Researcher: The target is a MarR family transcriptional regulator from Bacillales: MGAWGTGLYDDDTTCDVRDEFLEYFLAGHTAEEATKAILAEYEEEFSLDEDLEVLSLVYIGLAGIQIKKKCLLDHVRQTTIACIDKGADLELWEEAEKKDYQERKEILLQFKQKLIAYK

The starting binder is a nanobody: EVQLVESGGGLVQPGRSLTLSCAASGFTFEGAYVGWYRQAPGKQRELVAAIWRTYIRYADSVKGRFTISRDNAKNSIYLQMNSLRPEDTALYYCAASNIRTRERYWGQGTQVTVSS

Co-folded model of the target and the binder:
Amino acid sequence: MGAWGTGLYDDDTTCDVRDEFLEYFLAGHTAEEATKAILAEYEEEFSLDEDLEVLSLVYIGLAGIQIKKKCLLDHVRQTTIACIDKGADLELWEEAEKKDYQERKEILLQFKQKLIAYK
Amino acid sequence: EVQLVESGGGLVQPGRSLTLSCAASGFTFEGAYVGWYRQAPGKQRELVAAIWRTYIRYADSVKGRFTISRDNAKNSIYLQMNSLRPEDTALYYCAASNIRTRERYWGQGTQVTVSS
């Protein structure tokens, strides 16, 4: 249920978001259509103001697969960078071993650099 | 058919504790977003606590005093309320939703009254 590793897709939420995006995308929907549908699902119960950790995972899941599929949306890119700058999901790692917390933090910073460099 | 049935409300003195229970049936309980909401007379319904996967969220006014939990084997959600205050007086509702379908269900509520 929680994360089984420190990687971007080592938790149920990012994997579910990735898989749902691929389902829409392979069915012929645009990246924008798929993203809108997925965000509508999560934003019914979560907001960036109150639930940064959950929505950070949603945006990380979207951004990662959109990079892989060469269709990264600018608003997904910008929002994911903002989430990482605010701490992303790191609050969920506060009870983890210190090495795992630091490893997750480094992975997020590396992902931020990948998002910045995206063309 | 979906049912959420709350129990455990009552009249208690300030500083005491209560445990609310919510029995769920008629939907896939594991993986659901589940929570407790409350509505005081003349006020809007507000979130008290929610649990989804390993994520737990509390309203600021109850942090450190209330604990939400779920028991998937019993299809049940609990709210342990410690150090109760008069301002916790409200009708407490159990709610459950499926994130992907956005289906949301409400119980009928259980009254909690905190008064000396």
């Amino acid at each position: 249920m929680g994360a089984w590793g420190t990687g971007l897709y080592d938790d149920d939420t990012t994997c579910d978001v990735r898989d749902e995006f691929l389902e829409y995308f392979l069915a012929g929907h645009t990246a924008e259509e798929a993203t809108k549908a997925i965000l509508a699902e999560y934003e019914e119960e979560f907001s960036l103001d109150e639930d940064l950790e959950v929505l950070s995972l949603v945006y990380i899941g979207l951004a990662g697969i959109q990079i892989k599929k060469k269709c990264l949306l600018d608003h997904v890119r910008q929002t994911t960078i903002a989430c990482i700058d605010k701490g992303a999901d790191l609050e969920l790692w506060e009870e983890a071993e210190k090495k795992d917390y630091q490893e997750r933090k480094e992975i997020l910073l590396q992902f931020k650099q990948k998002l910045i460099a995206y063309k | 058919e979906v049912q959420l049935v709350e129990s455990g409300g009552g009249l208690v003195q300030p500083g005491r504790s209560l445990t609310l229970s919510c029995a769920a049936s008629g939907f896939t309980f594991e993986g659901a977003y589940v929570g407790w909401y409350r509505q005081a007379p003349g006020k809007q319904r507000e979130l008290v606590a929610a649990i989804w996967r390993t994520y737990i969220r509390y309203a600021d006014s109850v942090k450190g005093r209330f604990t939400i939990s779920r028991d998937n084997a019993k299809n049940s959600i609990y709210l342990q309320m410690n150090s109760l205050r008069p301002e916790d007086t409200a009708l407490y509702y159990c709610a459950a939703s499926n994130i992907r379908t956005r289906e949301r269900y409400w119980g009928q509520g259980t009254q909690v009254t905190v008064s000396s």

Where do they meet?

Modeller: At an acidic, largely helical surface, where target residues including D12, D16, E20, E45 and D51 surround the hydrophobic Y42, F46 and V54. Numbering is sequential along each chain, with no antibody scheme. All structures and outcomes here come from computer prediction rather than experiment.

Researcher: In the binder's CDR3, R104 forms a salt bridge with target E45. What does R104E do?

Modeller: Predicted affinity falls. The glutamate finds no lasting partner, and binder S97 loses its hydrogen bond to E45, although binder R102 gains a bridge to target E44. Charge repulsion is the likely cause.

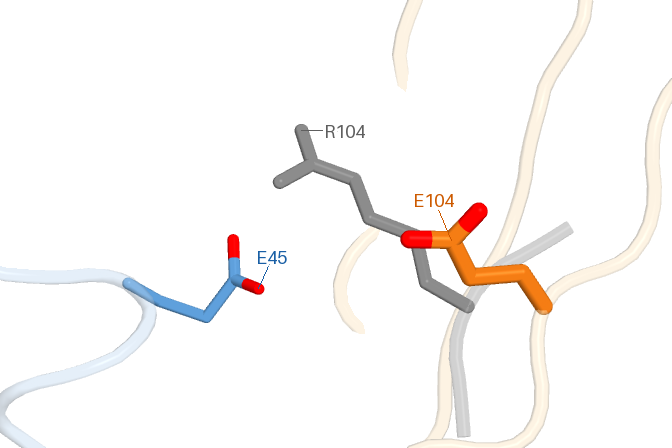
R104E beside target E45, with the old side chain gray, the new one orange and target residues blue. Throughout, dashed lines are the polar contacts of just the one model drawn; the description keeps to bonds found in a majority of the models.

Researcher: Y33 in CDR1 rests against target E45 and F46. What about Y33F?

Modeller: The modelled interface improves, making this the incumbent. Phenylalanine keeps both contacts, while binder R57 shifts its packing from target E50 to D51. Perhaps the hydroxyl is costly to bury.

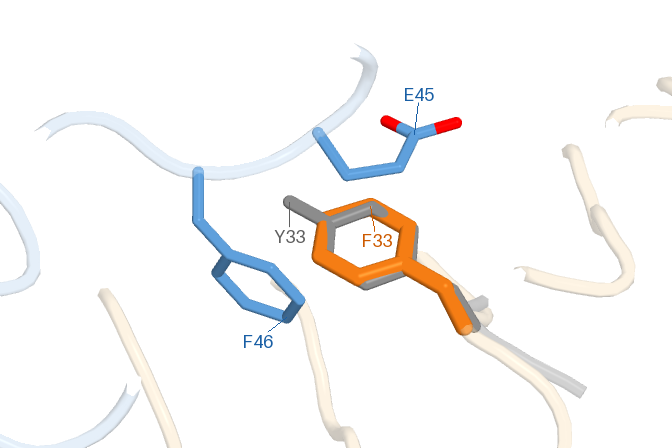
Y33F with target E45 and F46.

Researcher: T54 in CDR2 touches target M1. How does T54N fare?

Modeller: Predicted affinity is essentially unchanged, so the incumbent stays. Asparagine only grazes target M1, G2 and L92, suggesting a peripheral position.

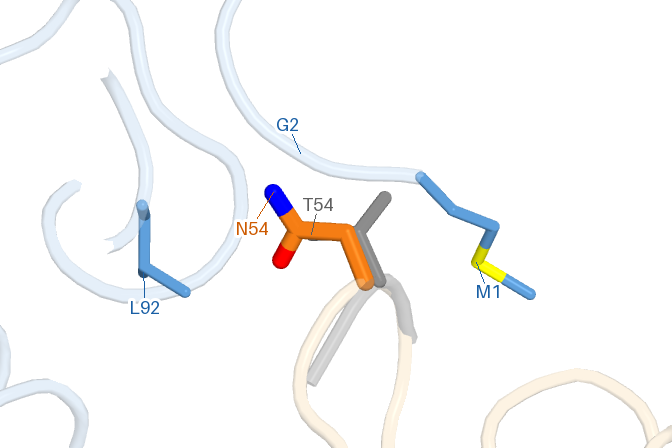
T54N with target M1, G2 and L92.

Researcher: And E30D, at a CDR1 residue with no persistent target contact?

Modeller: The modelled interface holds level, and the edit is dropped. Aspartate has no steady partner either and keeps the charge, which probably explains it.

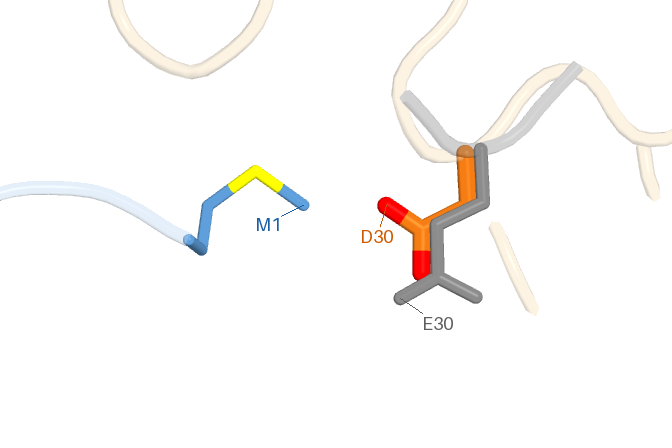
E30D with target M1.

Researcher: The incumbent's R100, in CDR3, lies against target E20 and forms salt bridges with E20 and E23. What follows from R100I?

Modeller: The variant is predicted to bind far more weakly, and it cannot be placed reliably on the target. Isoleucine cannot pair with those acids, so an anchor is presumably lost.

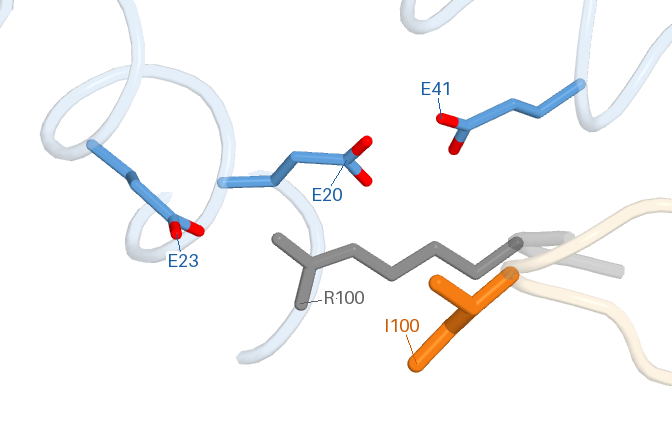
R100I laid onto the earlier design's pose, with target E20, E23 and E41.

Researcher: Y55 in CDR2 contacts target F46, D51 and V54, and hydrogen-bonds to D51 and the E50 backbone. What does Y55H do?

Modeller: The modelled interface deteriorates. Histidine keeps most contacts and adds a hydrogen bond to target E53, but loses the one to E50. The shorter ring may lack the necessary reach.

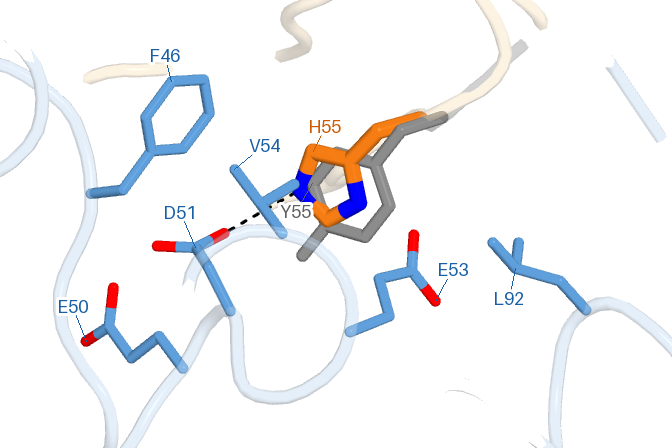
Y55H with target F46, E50, D51, E53, V54 and L92.

Researcher: Suppose T54N comes with R104K, changing the residues that touch target M1 and pair with target E45.

Modeller: Predicted affinity rises, and both edits enter the incumbent. K104 keeps the E45 bridge, while N54 brushes target G2 and L92. T54N alone is neutral, which points to lysine or the combination, but the contacts don't explain the gain.

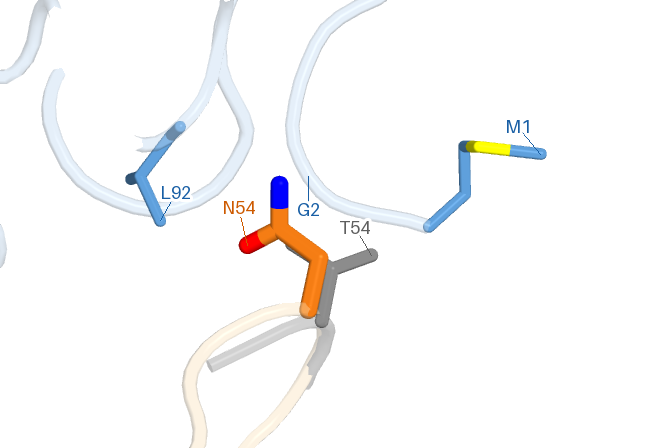
T54N with target M1, G2 and L92.

Researcher: W52 in CDR2 sits against target T13, Y42, F46 and V54. What about W52F?

Modeller: This variant is predicted to bind more tightly and becomes the incumbent. Phenylalanine retains only the F46 and V54 contacts. The smaller ring may fit that hydrophobic patch more comfortably despite touching less.

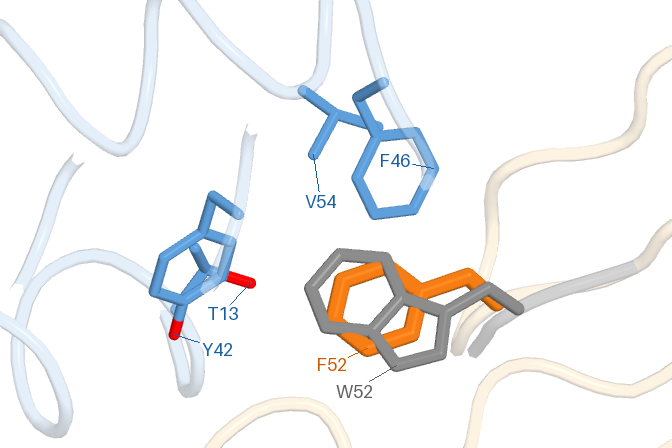
W52F with target T13, Y42, F46 and V54.

Researcher: With F52 on target F46 and V54, what does F52I do?

Modeller: Predicted affinity falls sharply, and no dependable binding arrangement emerges. Hydrophobicity alone seems insufficient: a branched side chain probably cannot stand in for a flat ring.

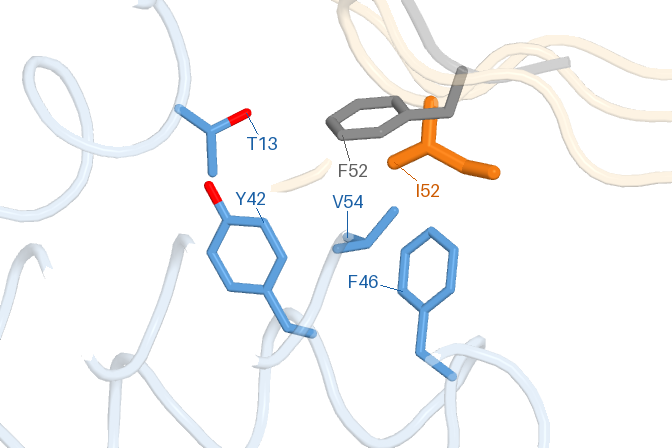
F52I with target T13, Y42, F46 and V54.

Researcher: I99 in CDR3 lies against target E41, Y42 and E45. How does I99F compare?

Modeller: It is predicted to bind more weakly. The ring adds target F46, but binder R100 trades its bridge with target E20 for one with D16. Binder R102 stops packing against target E44 and gains polar contacts with Y24 and E41. The extra bulk may push the loop into a poorer arrangement.

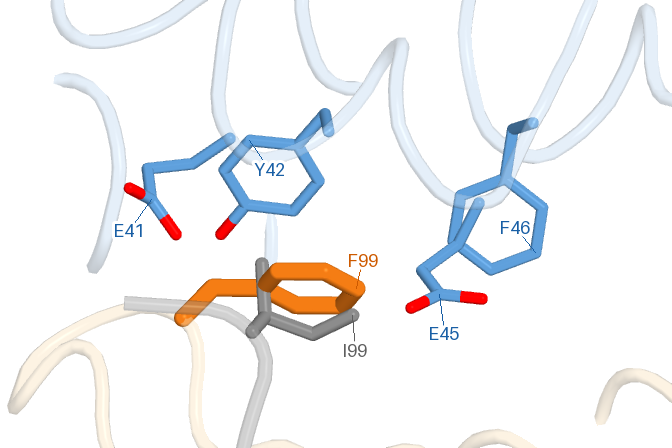
I99F with target E41, Y42, E45 and F46.

Researcher: What about F52A with K104R, where the old residues touch target F46 and V54 and bridge to target E45, respectively?

Modeller: The modelled interface deteriorates severely, leaving the binder's placement uncertain. Losing the ring is the likelier cause, since arginine at 104 pairs with E45 in earlier designs, but this variant doesn't separate the edits.

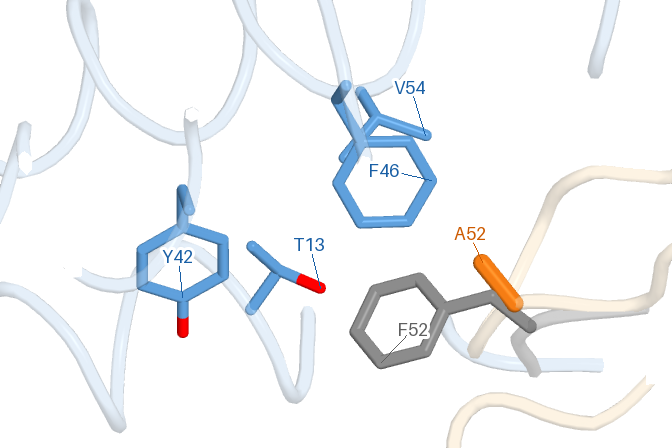
F52A laid onto the earlier design's pose, with target T13, Y42, F46 and V54.

Researcher: R57 in CDR2 rests on target D51 and forms a salt bridge with it. What does R57Y give?

Modeller: A large fall in predicted affinity, with no trustworthy pose. Tyrosine lacks the positive charge that this acidic loop appears to need.

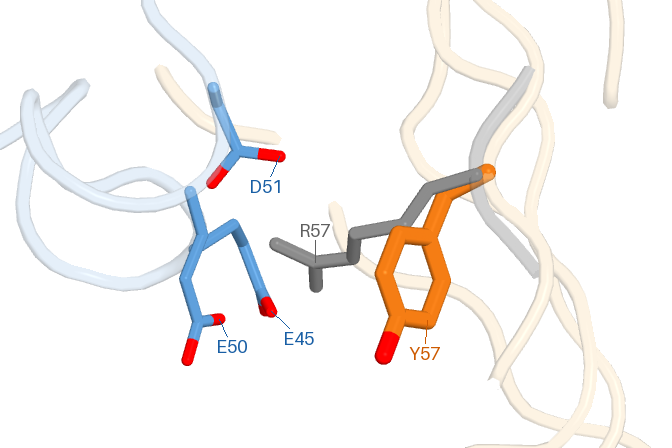
R57Y laid onto the earlier design's pose, with target E45, E50 and D51.

Researcher: Binder F33 contacts target E45 and F46. And F33I?

Modeller: That variant is predicted to bind much more weakly. Isoleucine touches the same residues, but binder S97 loses its hydrogen bond to E45. A ring may support the local geometry better, though the contacts only partly explain so large an effect.

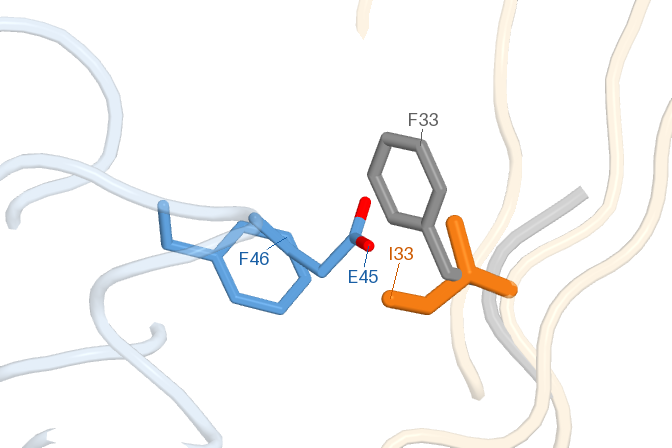
F33I with target E45 and F46.

Researcher: Consider F33R with Y55H. F33 touches target E45 and F46, while Y55 now contacts target F46, D51, E53, V54 and L92 and hydrogen-bonds to E50 and D51.

Modeller: Predicted affinity falls steeply, and the binder docks differently. R33 bridges to target D12 and D16, and H55 hydrogen-bonds to target E20. Both leave F46, suggesting that new polar contacts cannot replace the aromatic packing, but neither edit can be blamed alone.

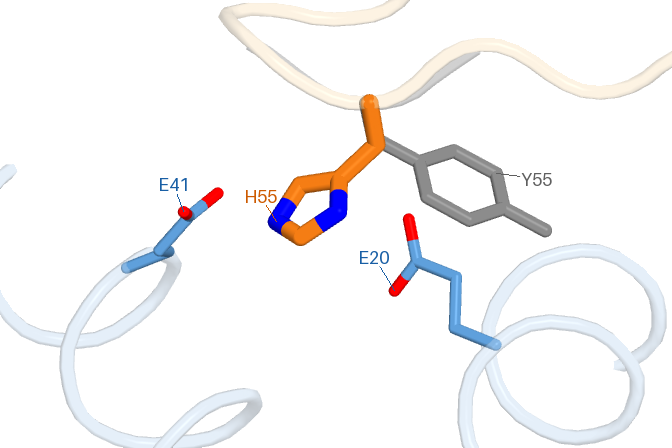
Y55H with the old binder laid onto the new pose, showing target E20 and E41.

Researcher: What does Y55H alone do to this incumbent, starting from those same tyrosine contacts?

Modeller: The modelled interface deteriorates greatly, more than with this edit earlier. Histidine keeps target D51 and V54 but loses F46, E53, L92 and the E50 backbone bond, while binder R57 gains a hydrogen bond to the target's E45 backbone. Again, tyrosine's reach seems to matter.

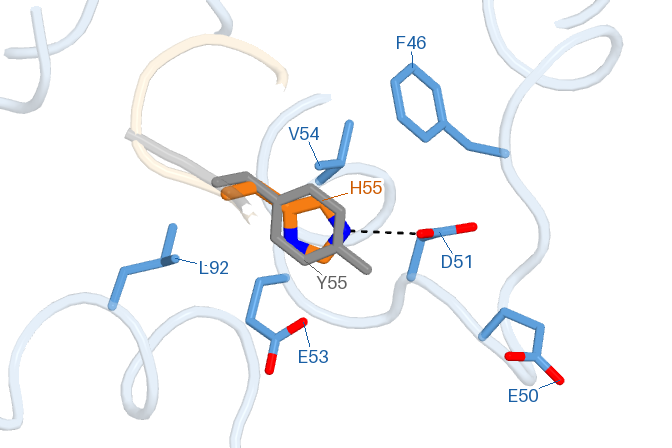
Y55H with target F46, E50, D51, E53, V54 and L92.

Researcher: Binder R100 pairs with target E20 and E23. How does R100L fare?

Modeller: It is predicted to bind far more weakly, without a reliable docking position. Leucine fares like isoleucine, consistent with a need for positive charge here.

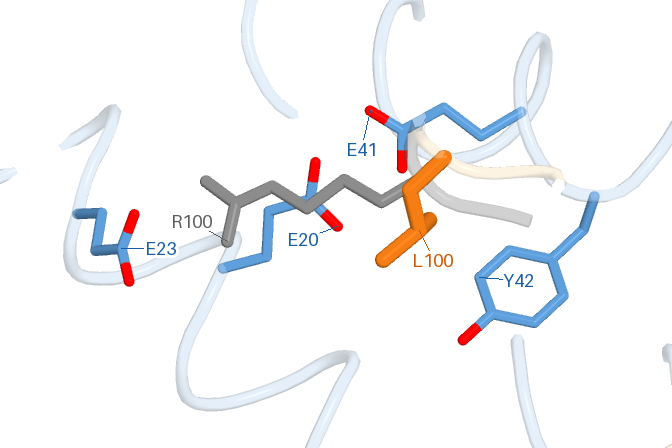
R100L laid onto the earlier design's pose, with target E20, E23, E41 and Y42.

Researcher: R53 in CDR2 touches target D12, hydrogen-bonds to T13 and bridges to D16. What about R53N?

Modeller: Predicted affinity falls. Asparagine keeps only the T13 bond. Binder F52 and N54 gain packing against target Y42 and G2, respectively, apparently too little to offset the lost salt bridge.

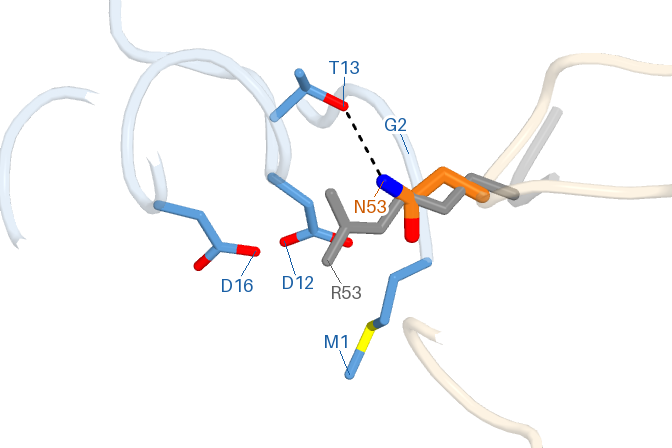
R53N with target M1, G2, D12, T13 and D16.

Researcher: Which design is best overall?

Modeller: The incumbent carrying Y33F, W52F, T54N and R104K. It is predicted to bind far more tightly than the start, and its interface is modelled with confidence. Its sequence is: EVQLVESGGGLVQPGRSLTLSCAASGFTFEGAFVGWYRQAPGKQRELVAAIFRNYIRYADSVKGRFTISRDNAKNSIYLQMNSLRPEDTALYYCAASNIRTREKYWGQGTQVTVSS

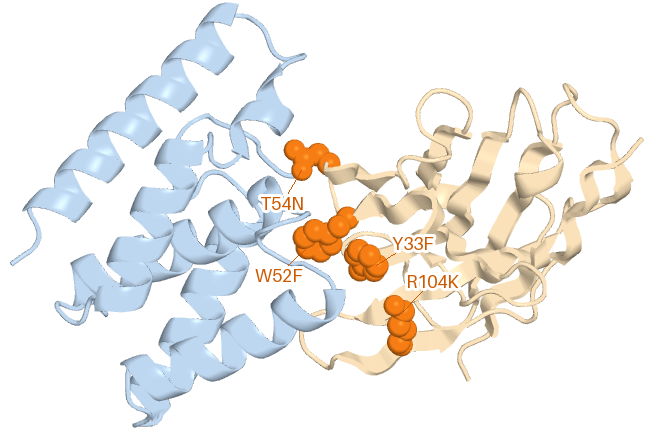
The final complex, with the target pale blue, the binder pale orange and side chains that differ from the start as orange spheres.

Researcher: So what does this target want from a binder?

Modeller: The predictions favor an aromatic core around target F46 and V54: phenylalanine at binder positions 33 and 52, and tyrosine at 55, which also hydrogen-bonds to target D51 and the E50 backbone. Nearby, isoleucine suits 99 better than phenylalanine.

Around that core they favor positive charge, with binder R53 facing target D16, R57 facing D51, R100 facing E20 and E23, and a basic residue at 104 facing E45, which also accepts a hydrogen bond from binder S97. Binder positions 30 and 54 tolerate the conservative edits tried.

They argue against aliphatic replacements at 33 or 52, histidine at 55, extra bulk at 99, and neutralizing or reversing the charges that meet the target's acids.